Scientist: The target is a peptidoglycan recognition protein family member from Bacillota, possibly a single domain: MHWKYIIVHHTGAEEENTAQIRNYHRRLGWRDIGYHFVIERDGALVPGRVQCERGAHCVAGGMNTNALGVALIGNFEIRRPHPEQVTALASLLRRLMVEHRIPATGILGHGEVNGAKTACPGRYLDLRSLRHELNSVLNKKA

The starting design is a 74-residue minibinder: VSVEDYKKDASPAMQKLLSVIDKNVKKRSAKDIIESFREKNGVEFSDDDLAVLDQFIQFHYPKAFQKLKKELMN

Structure prediction before any mutation:
């Protein structure tokens, strides 16, 4: 796969772990969890769907083919992510940006995707500030 | 964002399911509606259709969404 974007999601609930998300998705009918990565409530990073496969996390904009899906456990329409989750997200995004040559402009919240019909990843996840901090990742010269 | 906005990204079968949910989810569980619909119509939904379903319920029916997740995640 040639990943052009990373889409940031919340799960919209308080799952205990990634296995619960995988169960929900499989029982709803998905072949496997739709996200490529999950950041659990304590900041633990857990792999989801294998990266050689298209995702099942964002219908709009061709993003299931073009974007890695990263989900944080929580509902960020009603609370902020835990600090450990924010730290883990920033660390993961830096790694994936370098690995796939994705600029900070390619880091999108699900609701920022043209044609998406969602409040995901929630108003309390401050992706704008995080994206600003990530602008230097691929720019080695100031 | 309305049910009609979600239908444009959905298969005809998913469009019908979204309408059935929109009409009934306050009186019947989303889990029962989905299971009954699949059984009655013999349909399999793509991953993309299921993403539309998940997003629709989450946005329009957040209490039903939490209940559905709780019922299916264990």
């Amino acid at each position: 796969m040639h990943w052009k974007y990373i889409i940031v999601h919340h799960t919209g609930a308080e799952e205990e772990n990634t296995a619960q998300i995988r169960n929900y998705h499989r029982r709803l009918g998905w072949r496997d969890i739709g996200y490529h990565f999950v950041i659990e409530r304590d900041g633990a990073l857990v792999p989801g769907r294998v990266q050689c496969e298209r995702g099942a996390h964002c219908v709009a904009g061709g993003m299931n083919t073009n974007a890695l899906g990263v989900a944080l456990i929580g509902n960020f329409e009603i609370r902020r992510p835990h600090p450990e989750q924010v730290t883990a997200l920033a660390s993961l995004l830096r790694r994936l940006m370098v690995e796939h040559r994705i600029p900070a402009t390619g880091i999108l919240g699900h609701g920022e995707v043209n044609g998406a019909k969602t409040a995901c990843p929630g108003r309390y996840l401050d992706l704008r500030s995080l994206r600003h901090e990530l602008n230097s990742v691929l720019n080695k010269k100031a | 964002v309305s049910v009609e906005d979600y239908k444009k990204d959905a298969s005809p079968a998913m469009q019908k399911l979204l309408s059935v949910i929109d009409k009934n989810v306050k009186k019947r569980s989303a889990k029962d509606i989905i299971e009954s619909f699949r059984e009655k119509n013999g349909v399999e939904f793509s991953d993309d259709d299921l993403a539309v379903l998940d997003q629709f319920i989450q946005f329009h029916y957040p209490k039903a969404f939490q209940k559905l997740k709780k019922e299916l995640m264990n």

How does it sit?

Colleague: All structures and outcomes here are computational predictions, presumably reasonable guesses, but not measured results. The binder's helix 4 lies against the target's Trp30 and Val59, with salt bridges to nearby arginines. Helix 5 runs along the target's Tyr24, Arg27 and Leu28 and reaches its loop at Thr11 to Glu15. Helix 1 meets the target's Lys117.

Scientist: What does the mutation K69R do in helix 5?

Colleague: It is expected to reduce affinity. Lys69 hydrogen-bonds to the target's Thr11 backbone, forms a salt bridge with Glu15, and rests against Ala13 and Tyr24. Arginine keeps all of this, so the contacts don't explain the drop.

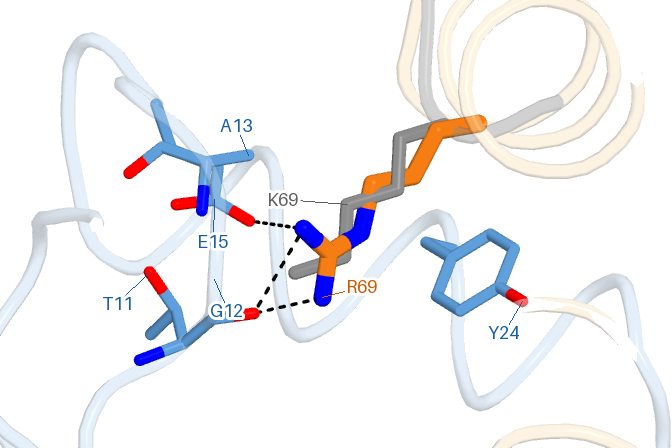
K69R near the target's Thr11, Ala13, Glu15 and Tyr24, with the old side chain gray, the new one orange and target residues blue. Only one of the repeated predictions is pictured each time, with dashes for its possible hydrogen bonds; the text counts only contacts that most of the models share.

Scientist: And V1Y with Q66P?

Colleague: That candidate scores far below the incumbent, still the starting design, and cannot be placed reliably. Val1 touches the target's Lys117, and Gln66 hydrogen-bonds to its Gly12 backbone. Proline cannot make that bond and may distort helix 5, though either mutation could be responsible.

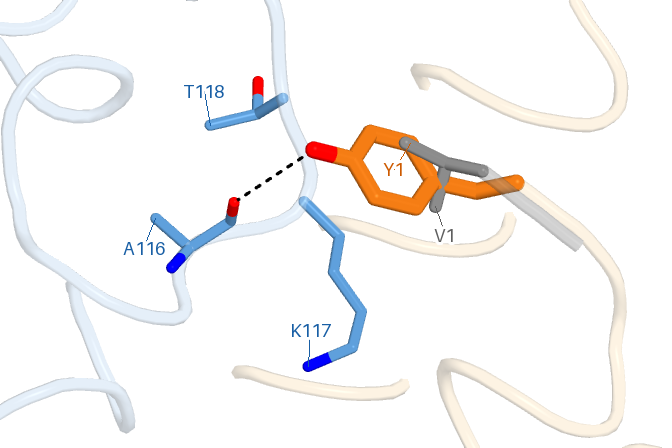
V1Y beside the target's Ala116, Lys117 and Thr118.

Scientist: What about Y6L in helix 1?

Colleague: Affinity is expected to fall. Tyr6 hydrogen-bonds to the backbone of the target's Lys117, whereas leucine makes no lasting contact, perhaps because it is shorter and has no hydroxyl.

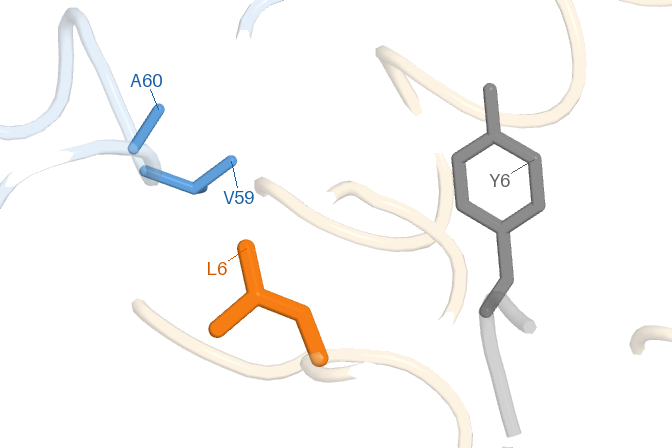
Y6L near the target's Val59 and Ala60, with the old binder laid onto the new pose.

Scientist: How does L72D fare?

Colleague: It scores far below the incumbent. Leu72 nestles against the target's Tyr24, Arg27 and Leu28, its backbone hydrogen-bonding to Arg27. With aspartate, no dependable pose emerges. Burying a charge in this largely hydrophobic patch is probably costly, even beside an arginine.

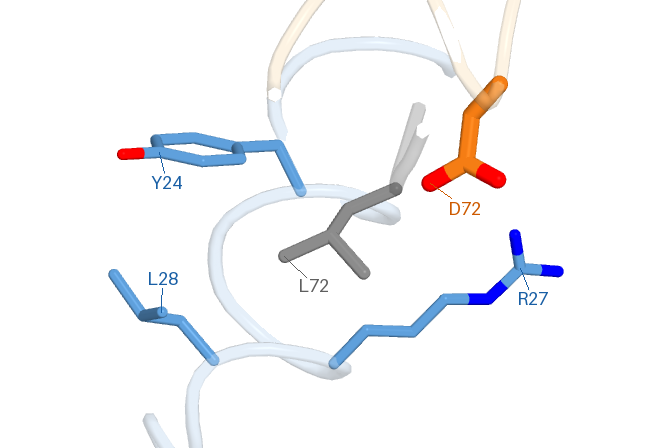
L72D laid onto the earlier design's pose, by the target's Tyr24, Arg27 and Leu28.

Scientist: What happens with K69Q?

Colleague: A large loss of affinity is expected. Glutamine still touches the target's Tyr24 but gives up Thr11, Ala13 and the Glu15 salt bridge. The binder's Gln66 also loses its bond to Gly12, and Asp9 leaves Val59. Since arginine costs less, positive charge seems to matter here.

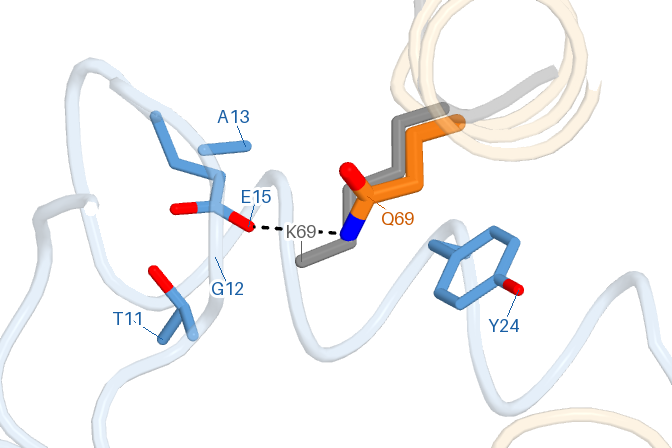
K69Q with the target's Thr11, Ala13, Glu15 and Tyr24.

Scientist: And Q66E together with K69D?

Colleague: The pair scores far below the incumbent, with no trustworthy pose. Both original residues hydrogen-bond to the backbone of the target's Thr11–Gly12 loop. Carboxylates are poor substitutes as donors and may be repelled by its Glu15, but their separate effects are unknown.

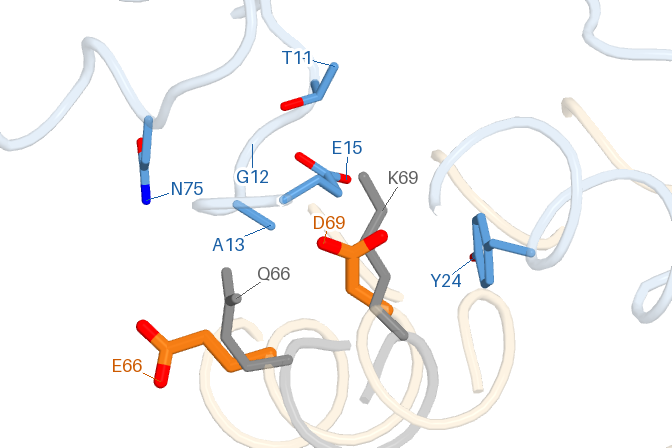
Q66E and K69D laid onto the earlier design's pose, near the target's Thr11, Gly12, Glu15 and Tyr24.

Scientist: What does L68F do?

Colleague: It is expected to reduce affinity sharply. Leu68 leans on the target's Tyr24, but phenylalanine holds no steady contact. The binder's Leu50 also leaves Leu28, and its Lys31 comes near the like-charged Arg27. The larger ring may shift how the helices sit.

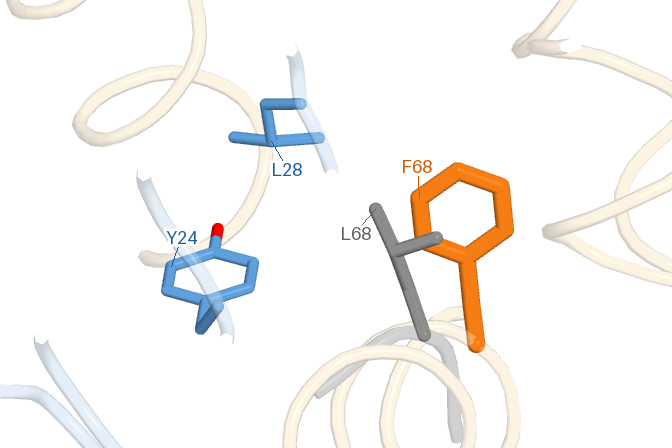
L68F beside the target's Tyr24 and Leu28.

Scientist: How about K31Y with E71A?

Colleague: This candidate scores above the incumbent and replaces it, so both mutations carry forward. The binder's position 31, in helix 3, has no stable target contact before or after. Glu71 has none either, but Ala71 hydrogen-bonds through its backbone to the target's Arg27, and the binder's Asp48 gains contact with Val59. Alanine may steady helix 5, and removing lysine may ease repulsion from Arg27, but neither mutation is tested alone.

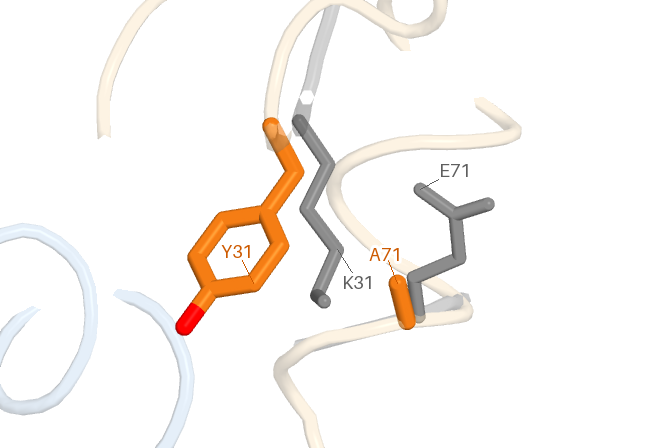
K31Y and E71A, with no target residue close enough to be drawn.

Scientist: What does N74I do at the C-terminus?

Colleague: It scores below the new incumbent. Asn74 hydrogen-bonds to the target's Gln20, which isoleucine's side chain cannot do. A backbone bond to Arg27 and added packing by the binder's Phe59 and Phe65 apparently don't compensate.

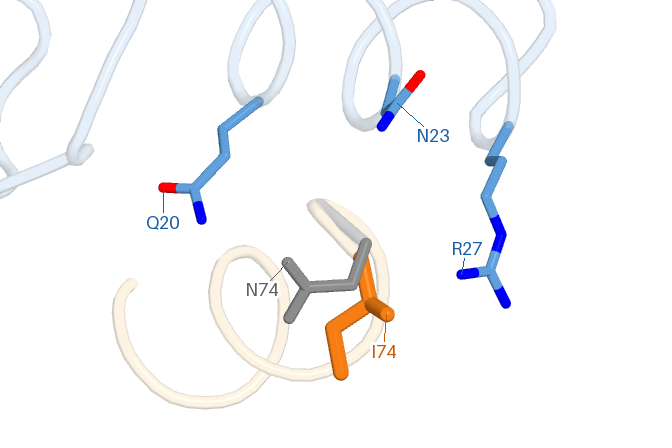
N74I near the target's Gln20, Asn23 and Arg27.

Scientist: And D9N with F45Y?

Colleague: Expected affinity drops steeply. In the incumbent, Asp9 touches the target's Val59 and forms a salt bridge with Lys117. Asparagine keeps only Val59, and the binder's Asp5 also loses Lys117. The missing charge is a plausible cause, though position 45, without steady target contact in either form, could affect the fold.

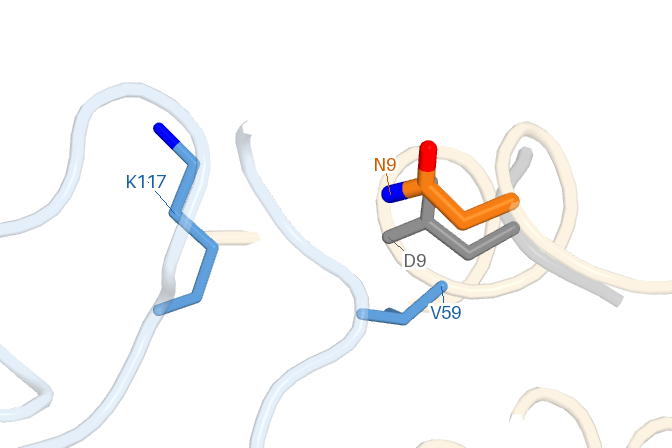
D9N with the target's Val59 and Lys117.

Scientist: What about D47N in helix 4?

Colleague: It scores far below the incumbent. Asp47 sits against the target's Trp30 and Ala56, hydrogen-bonds to the Arg31 backbone and pairs with Arg49. Asparagine keeps the packing and gains a backbone bond to Trp30, but loses both arginines. The binder's Asp48 loses its salt bridge to Arg54 too, and helix 1 sheds contacts. With the shape so similar, charge is the likely reason.

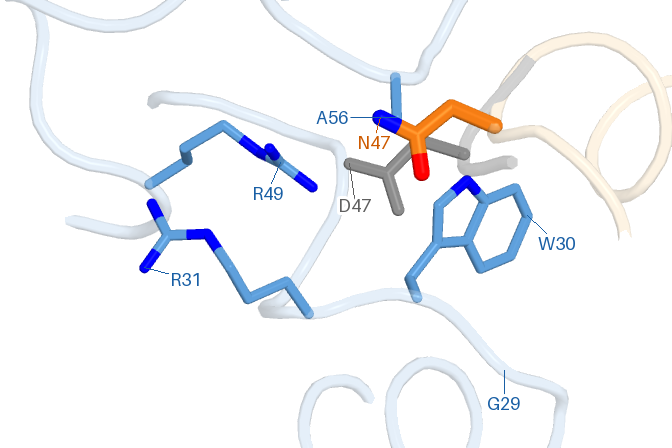
D47N among the target's Trp30, Arg31, Arg49 and Ala56.

Scientist: How do I34A and D54G fare together?

Colleague: They are expected to reduce affinity greatly, and the pose becomes uncertain. The binder's Ile34 only grazes the target's Leu28, while its Asp54 hydrogen-bonds to Tyr24 and lies against Trp30. Glycine removes that side chain and may loosen helix 4, and alanine could weaken the binder's core.

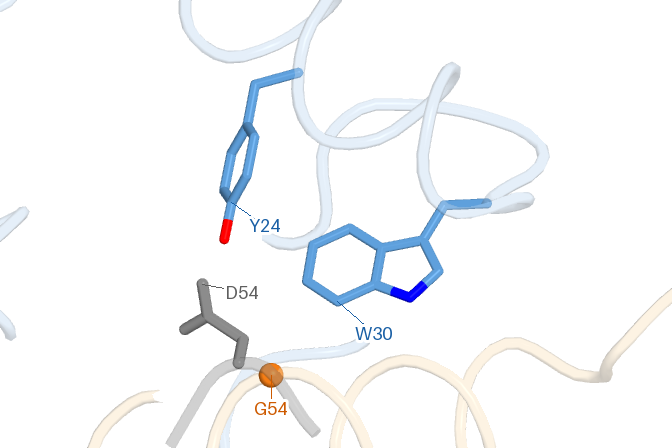
D54G by the target's Tyr24 and Trp30.

Scientist: And D9N with L72F?

Colleague: That combination scores far below the incumbent. Asn9 loses the target's Lys117 and only brushes Val59. Phe72 still meets Tyr24, Arg27 and Leu28, but the binder's residues 71 to 74 lose hydrogen bonds to Arg27, Asn23 and Gln20. The ring may displace the helix end, though D9N could account for the drop.

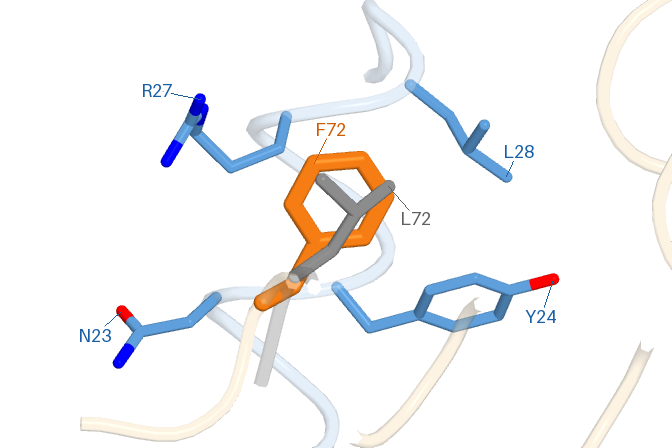
L72F against the target's Asn23, Tyr24, Arg27 and Leu28.

Scientist: What happens with K69M and L72E?

Colleague: Affinity is expected to fall a long way, and no convincing pose remains. Methionine cannot reproduce lysine's bonds to the target's Thr11 and Glu15, while glutamate brings charge to the Tyr24–Leu28 patch. Both fit the earlier single mutations, so either might suffice.

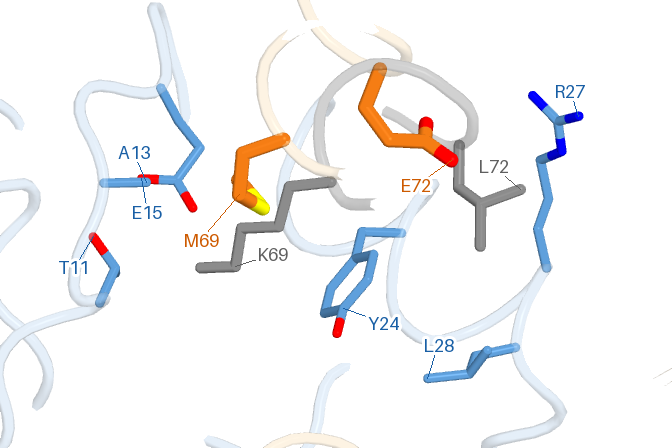
K69M and L72E laid onto the earlier design's pose, near the target's Thr11, Glu15, Tyr24 and Leu28.

Scientist: What about R38S with N74Q?

Colleague: The candidate scores far below the incumbent. Arg38 reaches from helix 3 to hydrogen-bond with the target's Leu28 backbone, and serine, presumably too short, loses touch. Gln74 trades the bond to Gln20 for a backbone bond to Asn23. Either loss could matter.

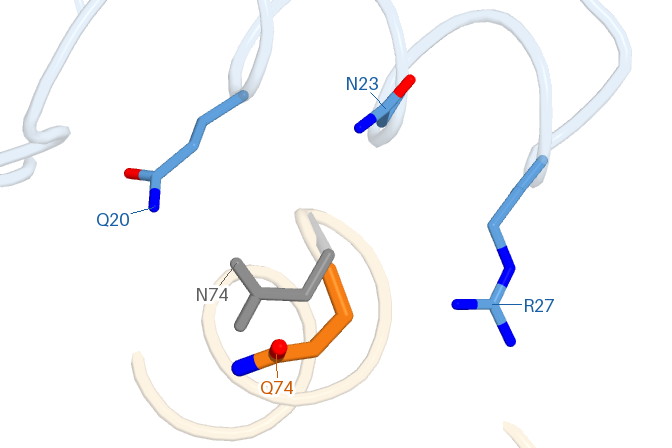
N74Q near the target's Gln20, Asn23 and Arg27.

Scientist: What does E44K do?

Colleague: It is expected to enhance affinity, and this candidate becomes the incumbent. Neither side chain at this loop position holds a target contact, so the effect seems indirect. Around the target's Lys117, the binder's Asp5 gains a salt bridge and Gln55 and Phe59 gain packing, while Val1's contact and Tyr6's hydrogen bond disappear. The contacts don't reveal why that shift happens.

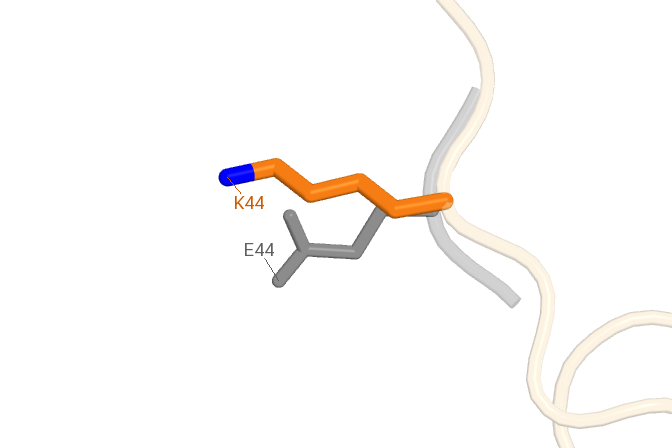
E44K, with no target residue near enough to be drawn.

Scientist: And D47A with M73Q?

Colleague: Together they score far below the incumbent. Gln73 preserves methionine's contacts with the target's Gln20 and Asn23. Ala47 makes only a backbone bond to Trp30, losing aspartate's packing and its links to Arg31 and Arg49, and the binder's Asp48 again loses Arg54. The resemblance to D47N points to position 47, without clearing M73Q.

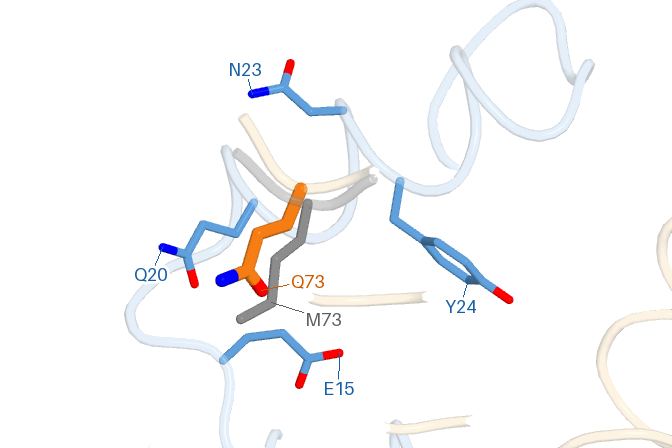
M73Q beside the target's Glu15, Gln20, Asn23 and Tyr24.

Scientist: Which design comes out best overall?

Colleague: The one carrying K31Y, E44K and E71A, which scores far above the start and has a confidently predicted interface: VSVEDYKKDASPAMQKLLSVIDKNVKKRSAYDIIESFREKNGVKFSDDDLAVLDQFIQFHYPKAFQKLKKALMN

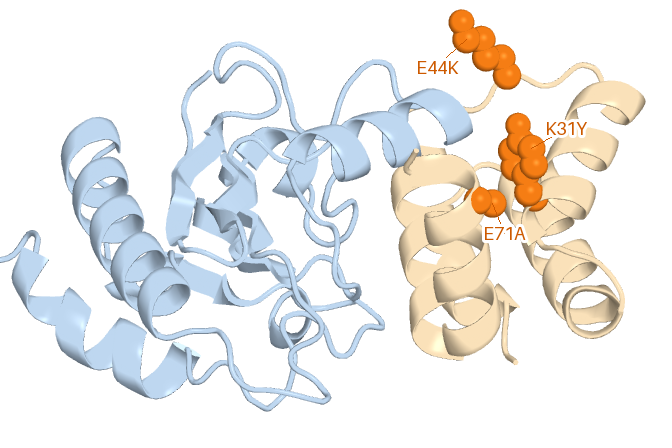
The final complex, with the target pale blue, the binder pale orange and the side chains that differ from the start as orange spheres.

Scientist: So what does this target want from a binder?

Colleague: The predictions favor an acidic helix 4, with Asp47 facing the target's Arg49 and Asp48 its Arg54. On helix 5 they favor lysine at 69, for the target's Thr11 and Glu15, and leucines at 68 and 72 against its Tyr24. Tyr6 suits the target's Lys117, and Asn74 its Gln20. The binder's Asp9, Arg38, Asp54 and Gln66 look worth keeping, although they are only changed in pairs.

The predictions disfavor neutralizing 47 or 69, putting an acid at 72, and placing an aromatic ring at 68 or possibly 72. The gains come from mutations whose side chains make no steady target contact, so the favored approach is to preserve these anchors and vary the positions around them.